The binder covers a patch of loops, strands and helices on an Rrf2 family transcriptional regulator from Rhizobium. This surface mixes nonpolar side chains and exposed backbone with acidic and basic residues. The binder is an antibody Fv.

Target sequence: MSVLLDLGIRLLVLAAARAPDKVTIRETAASCAASHAHLAKAANRLVKGGFLCSLRGRRGGLKLALPPEAIDLGAVVQSLLGSQPACHVRDEVLVGWRRVQDEAASAYVRHLAKMTLSDIL

Starting design: VH: EVQLVESGAEVKKPGSSVKVSCKASGGTFNTPGISWVRQAPGQGLEWMGRIIRSRGTARYAQKFQGRVTITADESTSTAYMELSSLRSEDTAVYYCARARLLGGGQLRMYWGQGTTVTVSS VL: QSALTQPASVSGSLGQSVTISCTGTSSDVEDYMPVSWYQQHPGKAPNLMIYDTNRQSGVSNRFSGSKSGNTASLTISGLQAEDEADYYCSSWDDSSQLVFGGGTKLTVL

All structures and binding effects here are inferred by computation rather than observed. Numbering is sequential along each chain, and binder residues are labelled heavy or light. Each design is built on and compared with the reference, the best design so far.

## Design 1: heavy G105S/light P34V

Predicted affinity for heavy G105S/light P34V stays about the same. Heavy Ser105 keeps glycine's backbone hydrogen bond to target Gly49 and adds bonds to target Lys48 and Gly50. Light Val34, like proline, rests against target Cys53 and Ala65. Losses elsewhere, including the salt bridge from heavy Arg53 to target Asp119, may offset the gains.

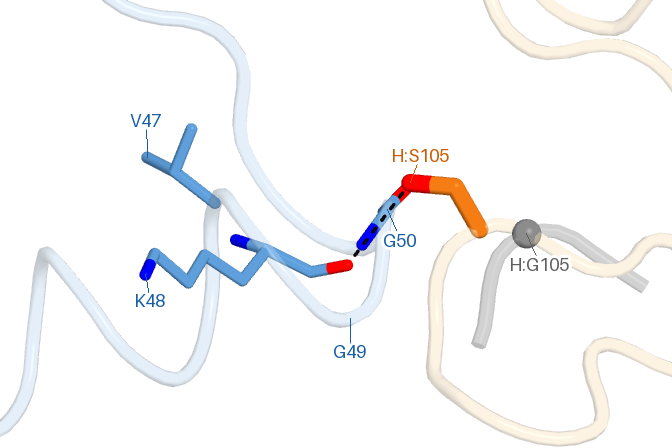
Heavy G105S beside target Lys48, Gly49 and Gly50, with the old side chain gray, the new one orange and target residues blue. The close-ups each come from a single predicted structure, whose polar contacts are dashed; the text goes by what most predictions agree on, which may be fewer bonds.

## Design 2: light D31W

Once light D31W is made, the binder is expected to grip about as tightly as the reference. Aspartate's salt bridges to target Lys22 and Lys63 disappear, and tryptophan finds no lasting partner. Neighbouring light Tyr32 now meets target Leu55 and Lys63, perhaps compensating.

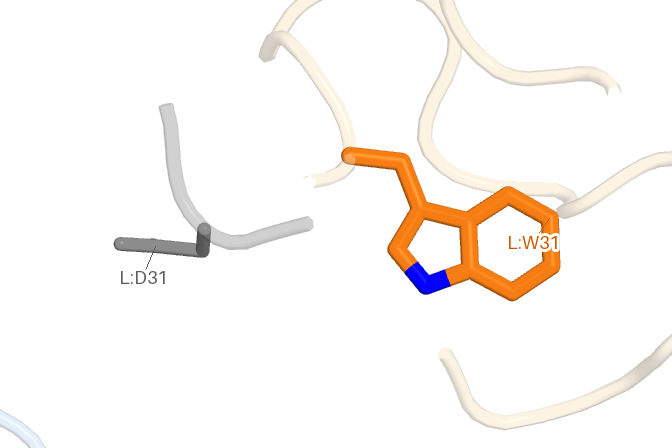
Light D31W, with the old binder laid onto the new pose and no target residue close enough to draw.

## Design 3: light Y51A/D94L

After light Y51A/D94L, the modelled hold is far looser than the reference's. Light Tyr51 normally hydrogen-bonds to the backbone of target Gly50 and leans on target Leu66, while light Asp94 touches target Pro20 and pairs with target Lys63. Neither new side chain can make those polar contacts. The variant cannot be placed reliably on the target, and the replacements' effects cannot be separated.

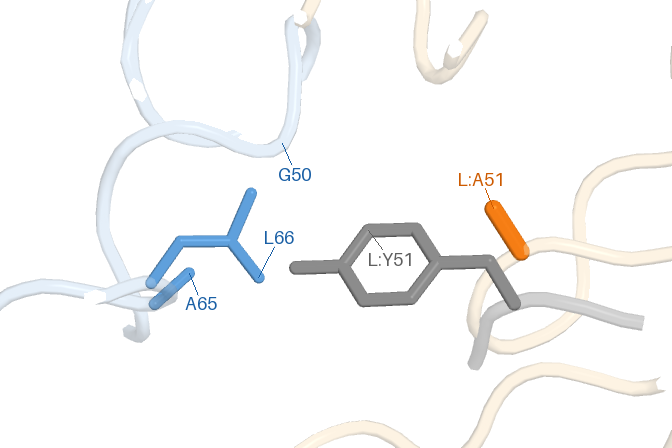
Light Y51A with target Gly50, Ala65 and Leu66.

## Design 4: heavy R100W

Predicted affinity for heavy R100W falls sharply. In CDR-H3, the third heavy-chain binding loop, arginine forms a salt bridge with target Asp72 and a hydrogen bond to the backbone of target Ala113. With tryptophan, no dependable binding arrangement emerges. Its rigid, bulky ring may not fit where flexible arginine does.

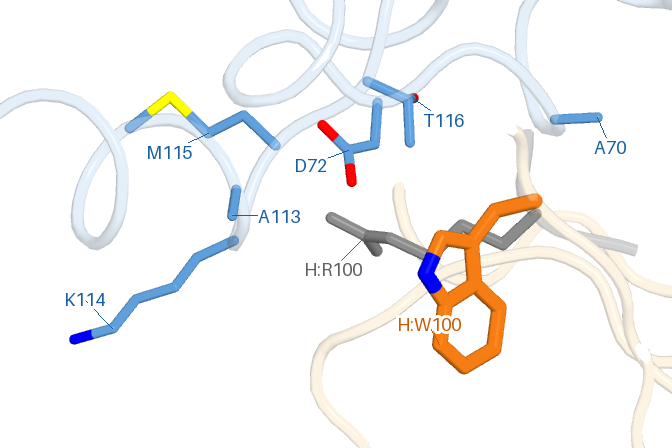
Heavy R100W with target Ala70, Asp72 and Ala113 through Thr116.

## Design 5: heavy A99M/light P34L

With heavy A99M/light P34L, the binder is predicted to grip far more tightly than the reference. Heavy Ala99 only grazes target Glu69 and Ala70, whereas the longer methionine settles against that alanine. Light Leu34 keeps proline's contact with target Cys53 but not Ala65. Elsewhere, heavy Leu102 reaches target Asp72 and light Ser95 reaches target Leu64, while heavy Gly105 loses its bond to target Gly49.

Better nonpolar packing is a plausible cause, though neither replacement can take sole credit. This design replaces the starting one as the reference.

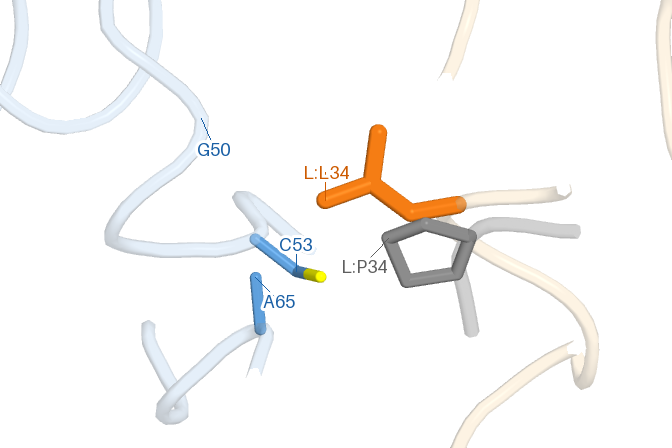
Light P34L with target Gly50, Cys53 and Ala65.

## Design 6: light D31S/M33F

After light D31S/M33F, the computed hold is much looser. Neither of these CDR-L1 residues touches the target consistently in the reference. Light Ser31 now meets target Leu55, while light Phe33 finds no stable contact. The binder shifts, and light Tyr51, Asp94 and Ser95 lose packing against target Gly50, Pro20 and Leu64, respectively. Residues without direct contacts may still help seat a chain.

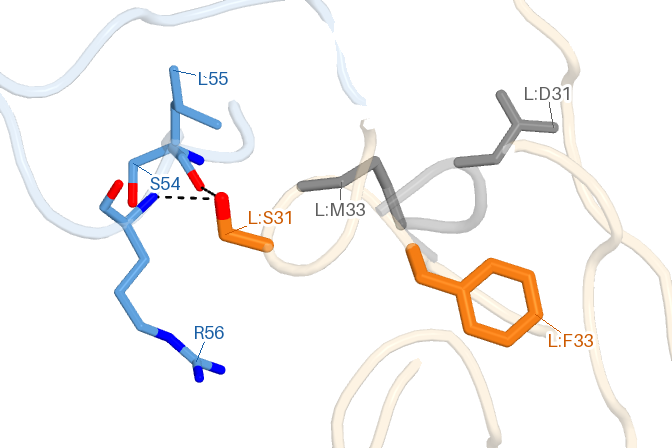
Light D31S/M33F near target Ser54, Leu55 and Arg56, with the old binder laid onto the new pose.

## Design 7: heavy L102K

Predicted affinity for heavy L102K goes up. Leucine lies against target Asp72 without answering its charge. Lysine preserves that contact and adds a salt bridge, which probably explains the gain. The replacement is carried forward in the new reference.

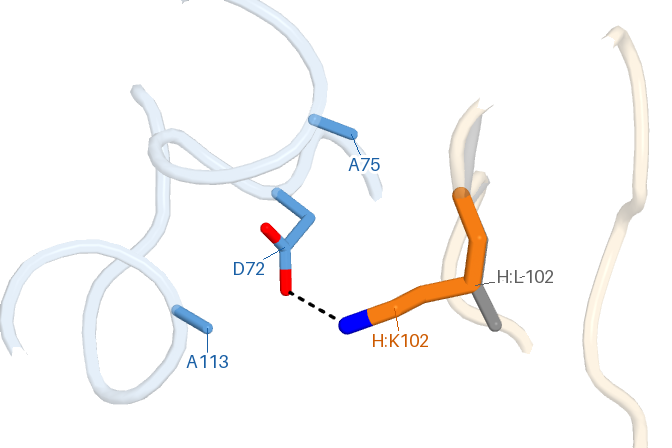
Heavy L102K with target Asp72, Ala75 and Ala113.

## Design 8: heavy I52V

Once heavy I52V is made, the expected grip roughly matches the reference's. In CDR-H2, isoleucine's backbone hydrogen bond to target Ser118 gives way to valine's contact with target Glu69, and heavy Arg100 leaves target Thr116. The smaller side chain seems tolerated, but the reference stands.

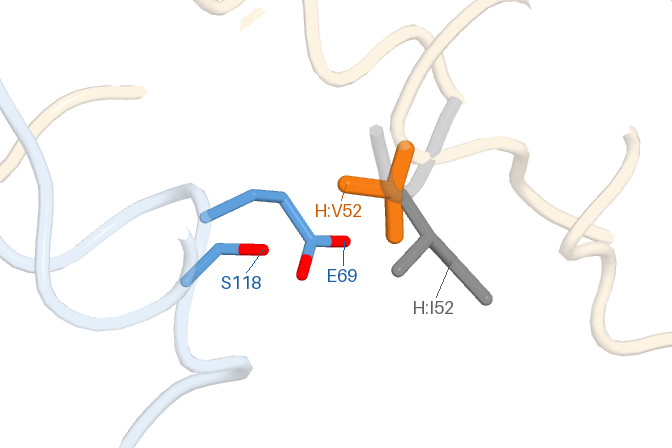
Heavy I52V with target Glu69 and Ser118.

## Design 9: heavy K102R

After heavy K102R, the binder is predicted to hold on more loosely. The salt bridge to target Asp72 survives, but lysine's close packing there does not, and heavy Arg100 loses its hydrogen bonds to the backbone of target Ala113 and Met115. Charge alone seems insufficient, and arginine's broader tip may disturb its neighbours.

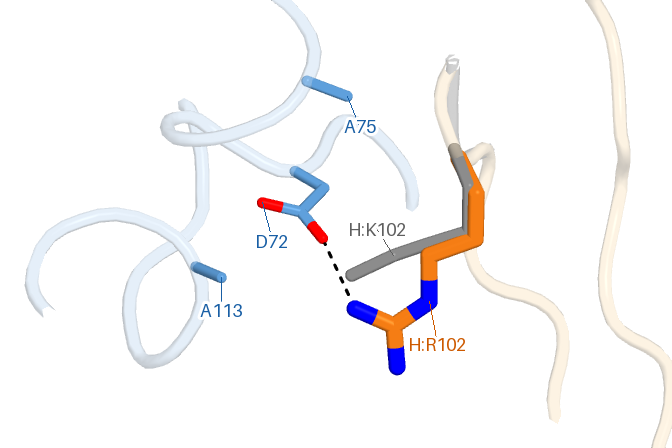
Heavy K102R with target Asp72, Ala75 and Ala113.

## Design 10: heavy K102T/light S95D

Predicted affinity for heavy K102T/light S95D goes down. The short, neutral threonine loses the salt bridge and only skims target Asp72 and Ala75. Light Asp95 gives up serine's contact with target Leu64 and scarcely reaches target Pro20. Either loss could outweigh a new salt bridge between light Asp94 and target Lys22.

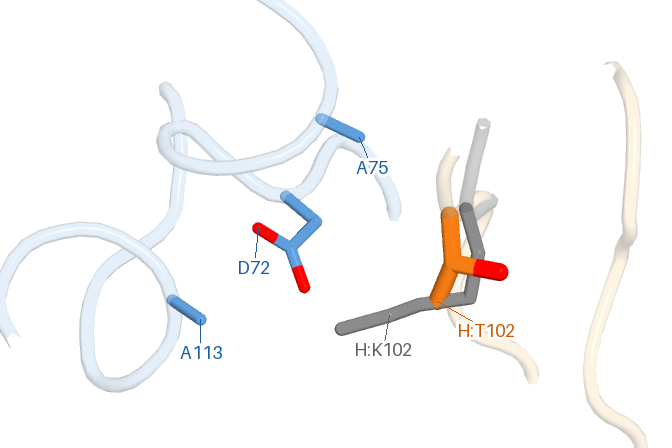
Heavy K102T with target Asp72, Ala75 and Ala113.

## Design 11: heavy R100N/G103D

With heavy R100N/G103D, the modelled grip is far weaker than the reference's. Heavy Arg100 normally engages target Asp72, Ala113, Met115 and Thr116, while heavy Gly103 just brushes target Ala75. The variant's position is too uncertain to assign contacts. Removing a positive charge and adding a negative one near target Asp72 may be unfavorable, but neither change is isolated.

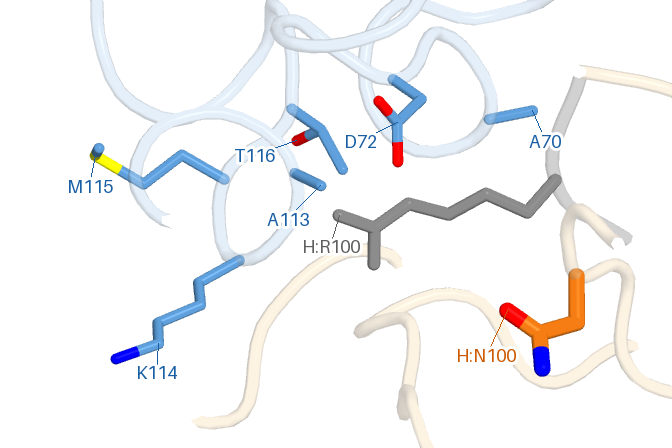
Heavy R100N near target Asp72 and Ala113 through Thr116, with the variant laid onto the earlier design's pose.

## Design 12: heavy I52A/K102L

After heavy I52A/K102L, the binder is expected to hold on about as tightly as the reference. Heavy Ala52 trades the bond to target Ser118 for contact with target Glu69. Heavy Leu102 still touches target Asp72, without a salt bridge. Design 7 suggests this should cost something, and the contacts do not explain why the pair comes out level. The reference keeps isoleucine and lysine.

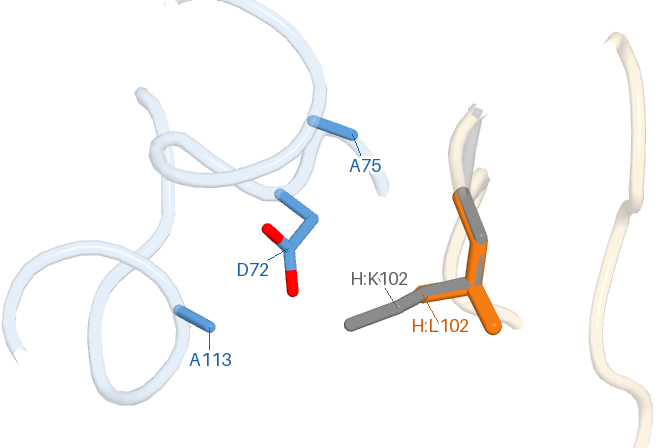
Heavy K102L with target Asp72, Ala75 and Ala113.

## Design 13: heavy G103P

Predicted affinity for heavy G103P drops. Glycine hardly reaches target Ala75, whereas proline presses against target Ala75 and Gln78. However, heavy Arg100 loses its hydrogen bond to the backbone of target Met115. Constraining the loop may cost more than the added contact returns.

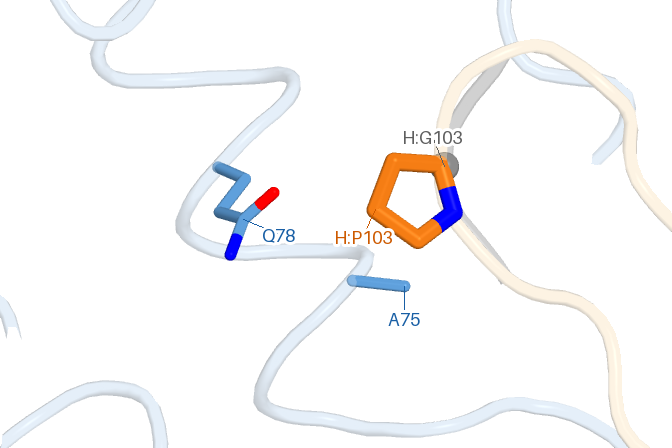
Heavy G103P with target Ala75 and Gln78.

## Design 14: heavy K102L/light W92F

Once heavy K102L/light W92F is made, the computed grip is far looser. Heavy Leu102 lacks the salt bridge and now merely grazes target Asp72. Light Phe92 still covers target Leu66 and Pro67, as tryptophan does, but light Tyr51 and Asp94 lose packing against target Gly50 and Pro20. The same leucine is tolerated in design 12, which casts suspicion on the smaller ring, although light W92F is not tested alone.

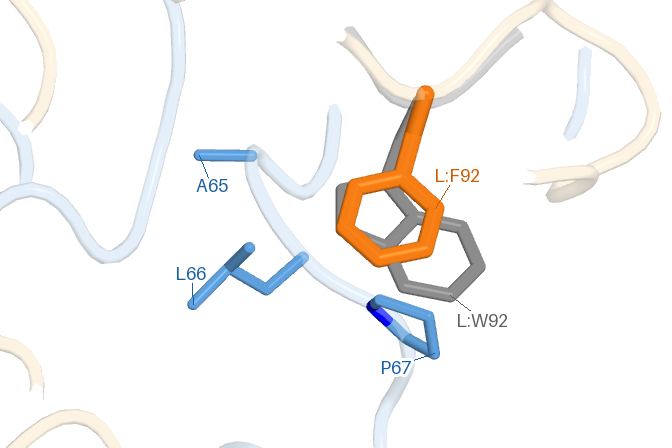
Light W92F with target Ala65, Leu66 and Pro67.

## Design 15: heavy L101N

After heavy L101N, the predicted hold is much weaker than the reference's. Leucine nestles against target Gly50, Phe51 and Leu66. Asparagine still touches the latter two, keeps the backbone bond to target Ala70 and adds hydrogen bonds to the backbone of target Gly49 and Gly50. These probably fail to repay the cost of stripping water from an amide in a nonpolar site.

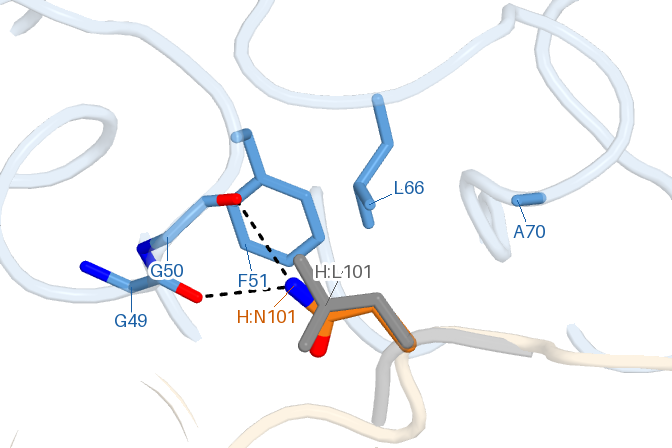
Heavy L101N with target Gly49, Gly50, Phe51, Leu66 and Ala70.

## Design 16: heavy R100L

Predicted affinity for heavy R100L is essentially unchanged, and the reference stays. Leucine gives up arginine's salt bridge and hydrogen bonds but lies against target Ala70 and Asp72. Heavy Ile52, light Leu34 and light Ser95 also gain contacts. Packing can apparently stand in for charge here, so lost charge alone is unlikely to explain designs 4 and 11.

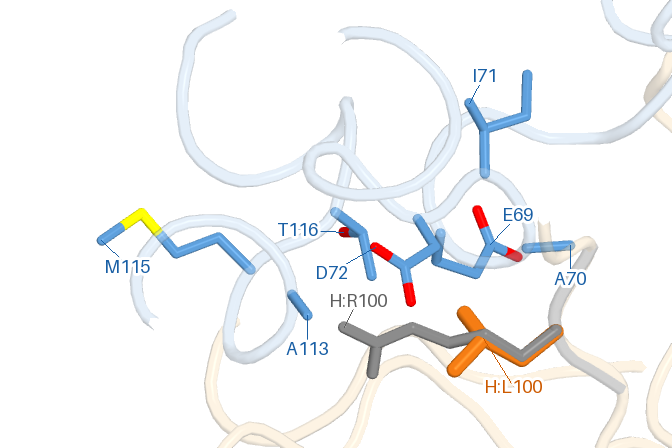
Heavy R100L with target Ala70, Asp72, Ala113, Met115 and Thr116.

## Design 17: heavy G33K

With heavy G33K, the binder is expected to grip more loosely than the reference. This CDR-H1 glycine makes only glancing contact with target Glu69. Lysine lies along that residue and forms a salt bridge with target Asp119, so the contacts leave the decline unexplained.

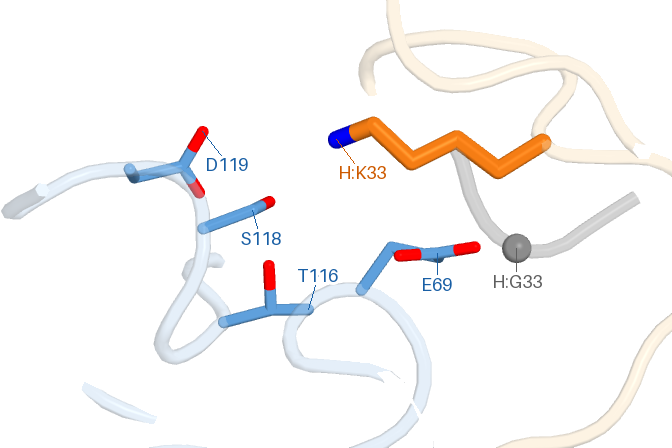
Heavy G33K with target Glu69, Thr116, Ser118 and Asp119.

## What the target wants

Design 7 is the best overall. It carries heavy A99M/L102K and light P34L, and is predicted to bind far more tightly than the start.

Final design: VH: EVQLVESGAEVKKPGSSVKVSCKASGGTFNTPGISWVRQAPGQGLEWMGRIIRSRGTARYAQKFQGRVTITADESTSTAYMELSSLRSEDTAVYYCARMRLKGGGQLRMYWGQGTTVTVSS VL: QSALTQPASVSGSLGQSVTISCTGTSSDVEDYMLVSWYQQHPGKAPNLMIYDTNRQSGVSNRFSGSKSGNTASLTISGLQAEDEADYYCSSWDDSSQLVFGGGTKLTVL

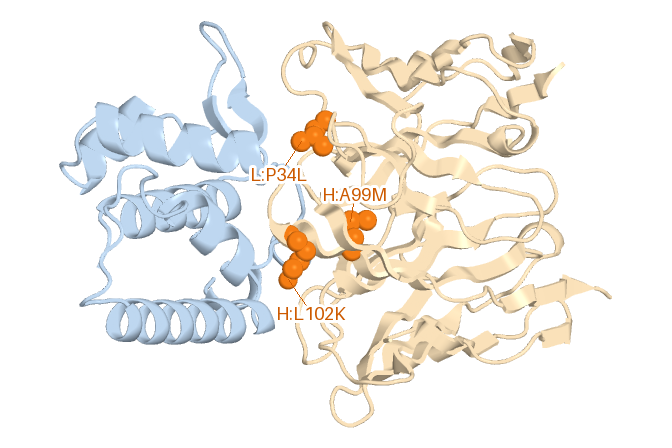
The whole final complex, with the target pale blue, the binder pale orange and side chains that differ from the start as orange spheres.

The predictions favor a nonpolar centre, with heavy Leu101 against target Phe51 and Leu66, supported by the pairing of heavy Met99 and light Leu34. They also favor keeping aromatic light Tyr51 and Trp92 around target Leu66, and light Asp94 and Ser95 nearby, although that evidence comes from combined replacements.

Beside target Asp72, the predictions prefer lysine at heavy 102 and accept arginine or leucine at heavy 100. Heavy 52 tolerates smaller nonpolar side chains. They argue against a polar amide at heavy 101, a bulky ring at heavy 100, arginine at heavy 102, and replacing the glycines at heavy 103 and 33 with proline and lysine, even though those last replacements add contacts.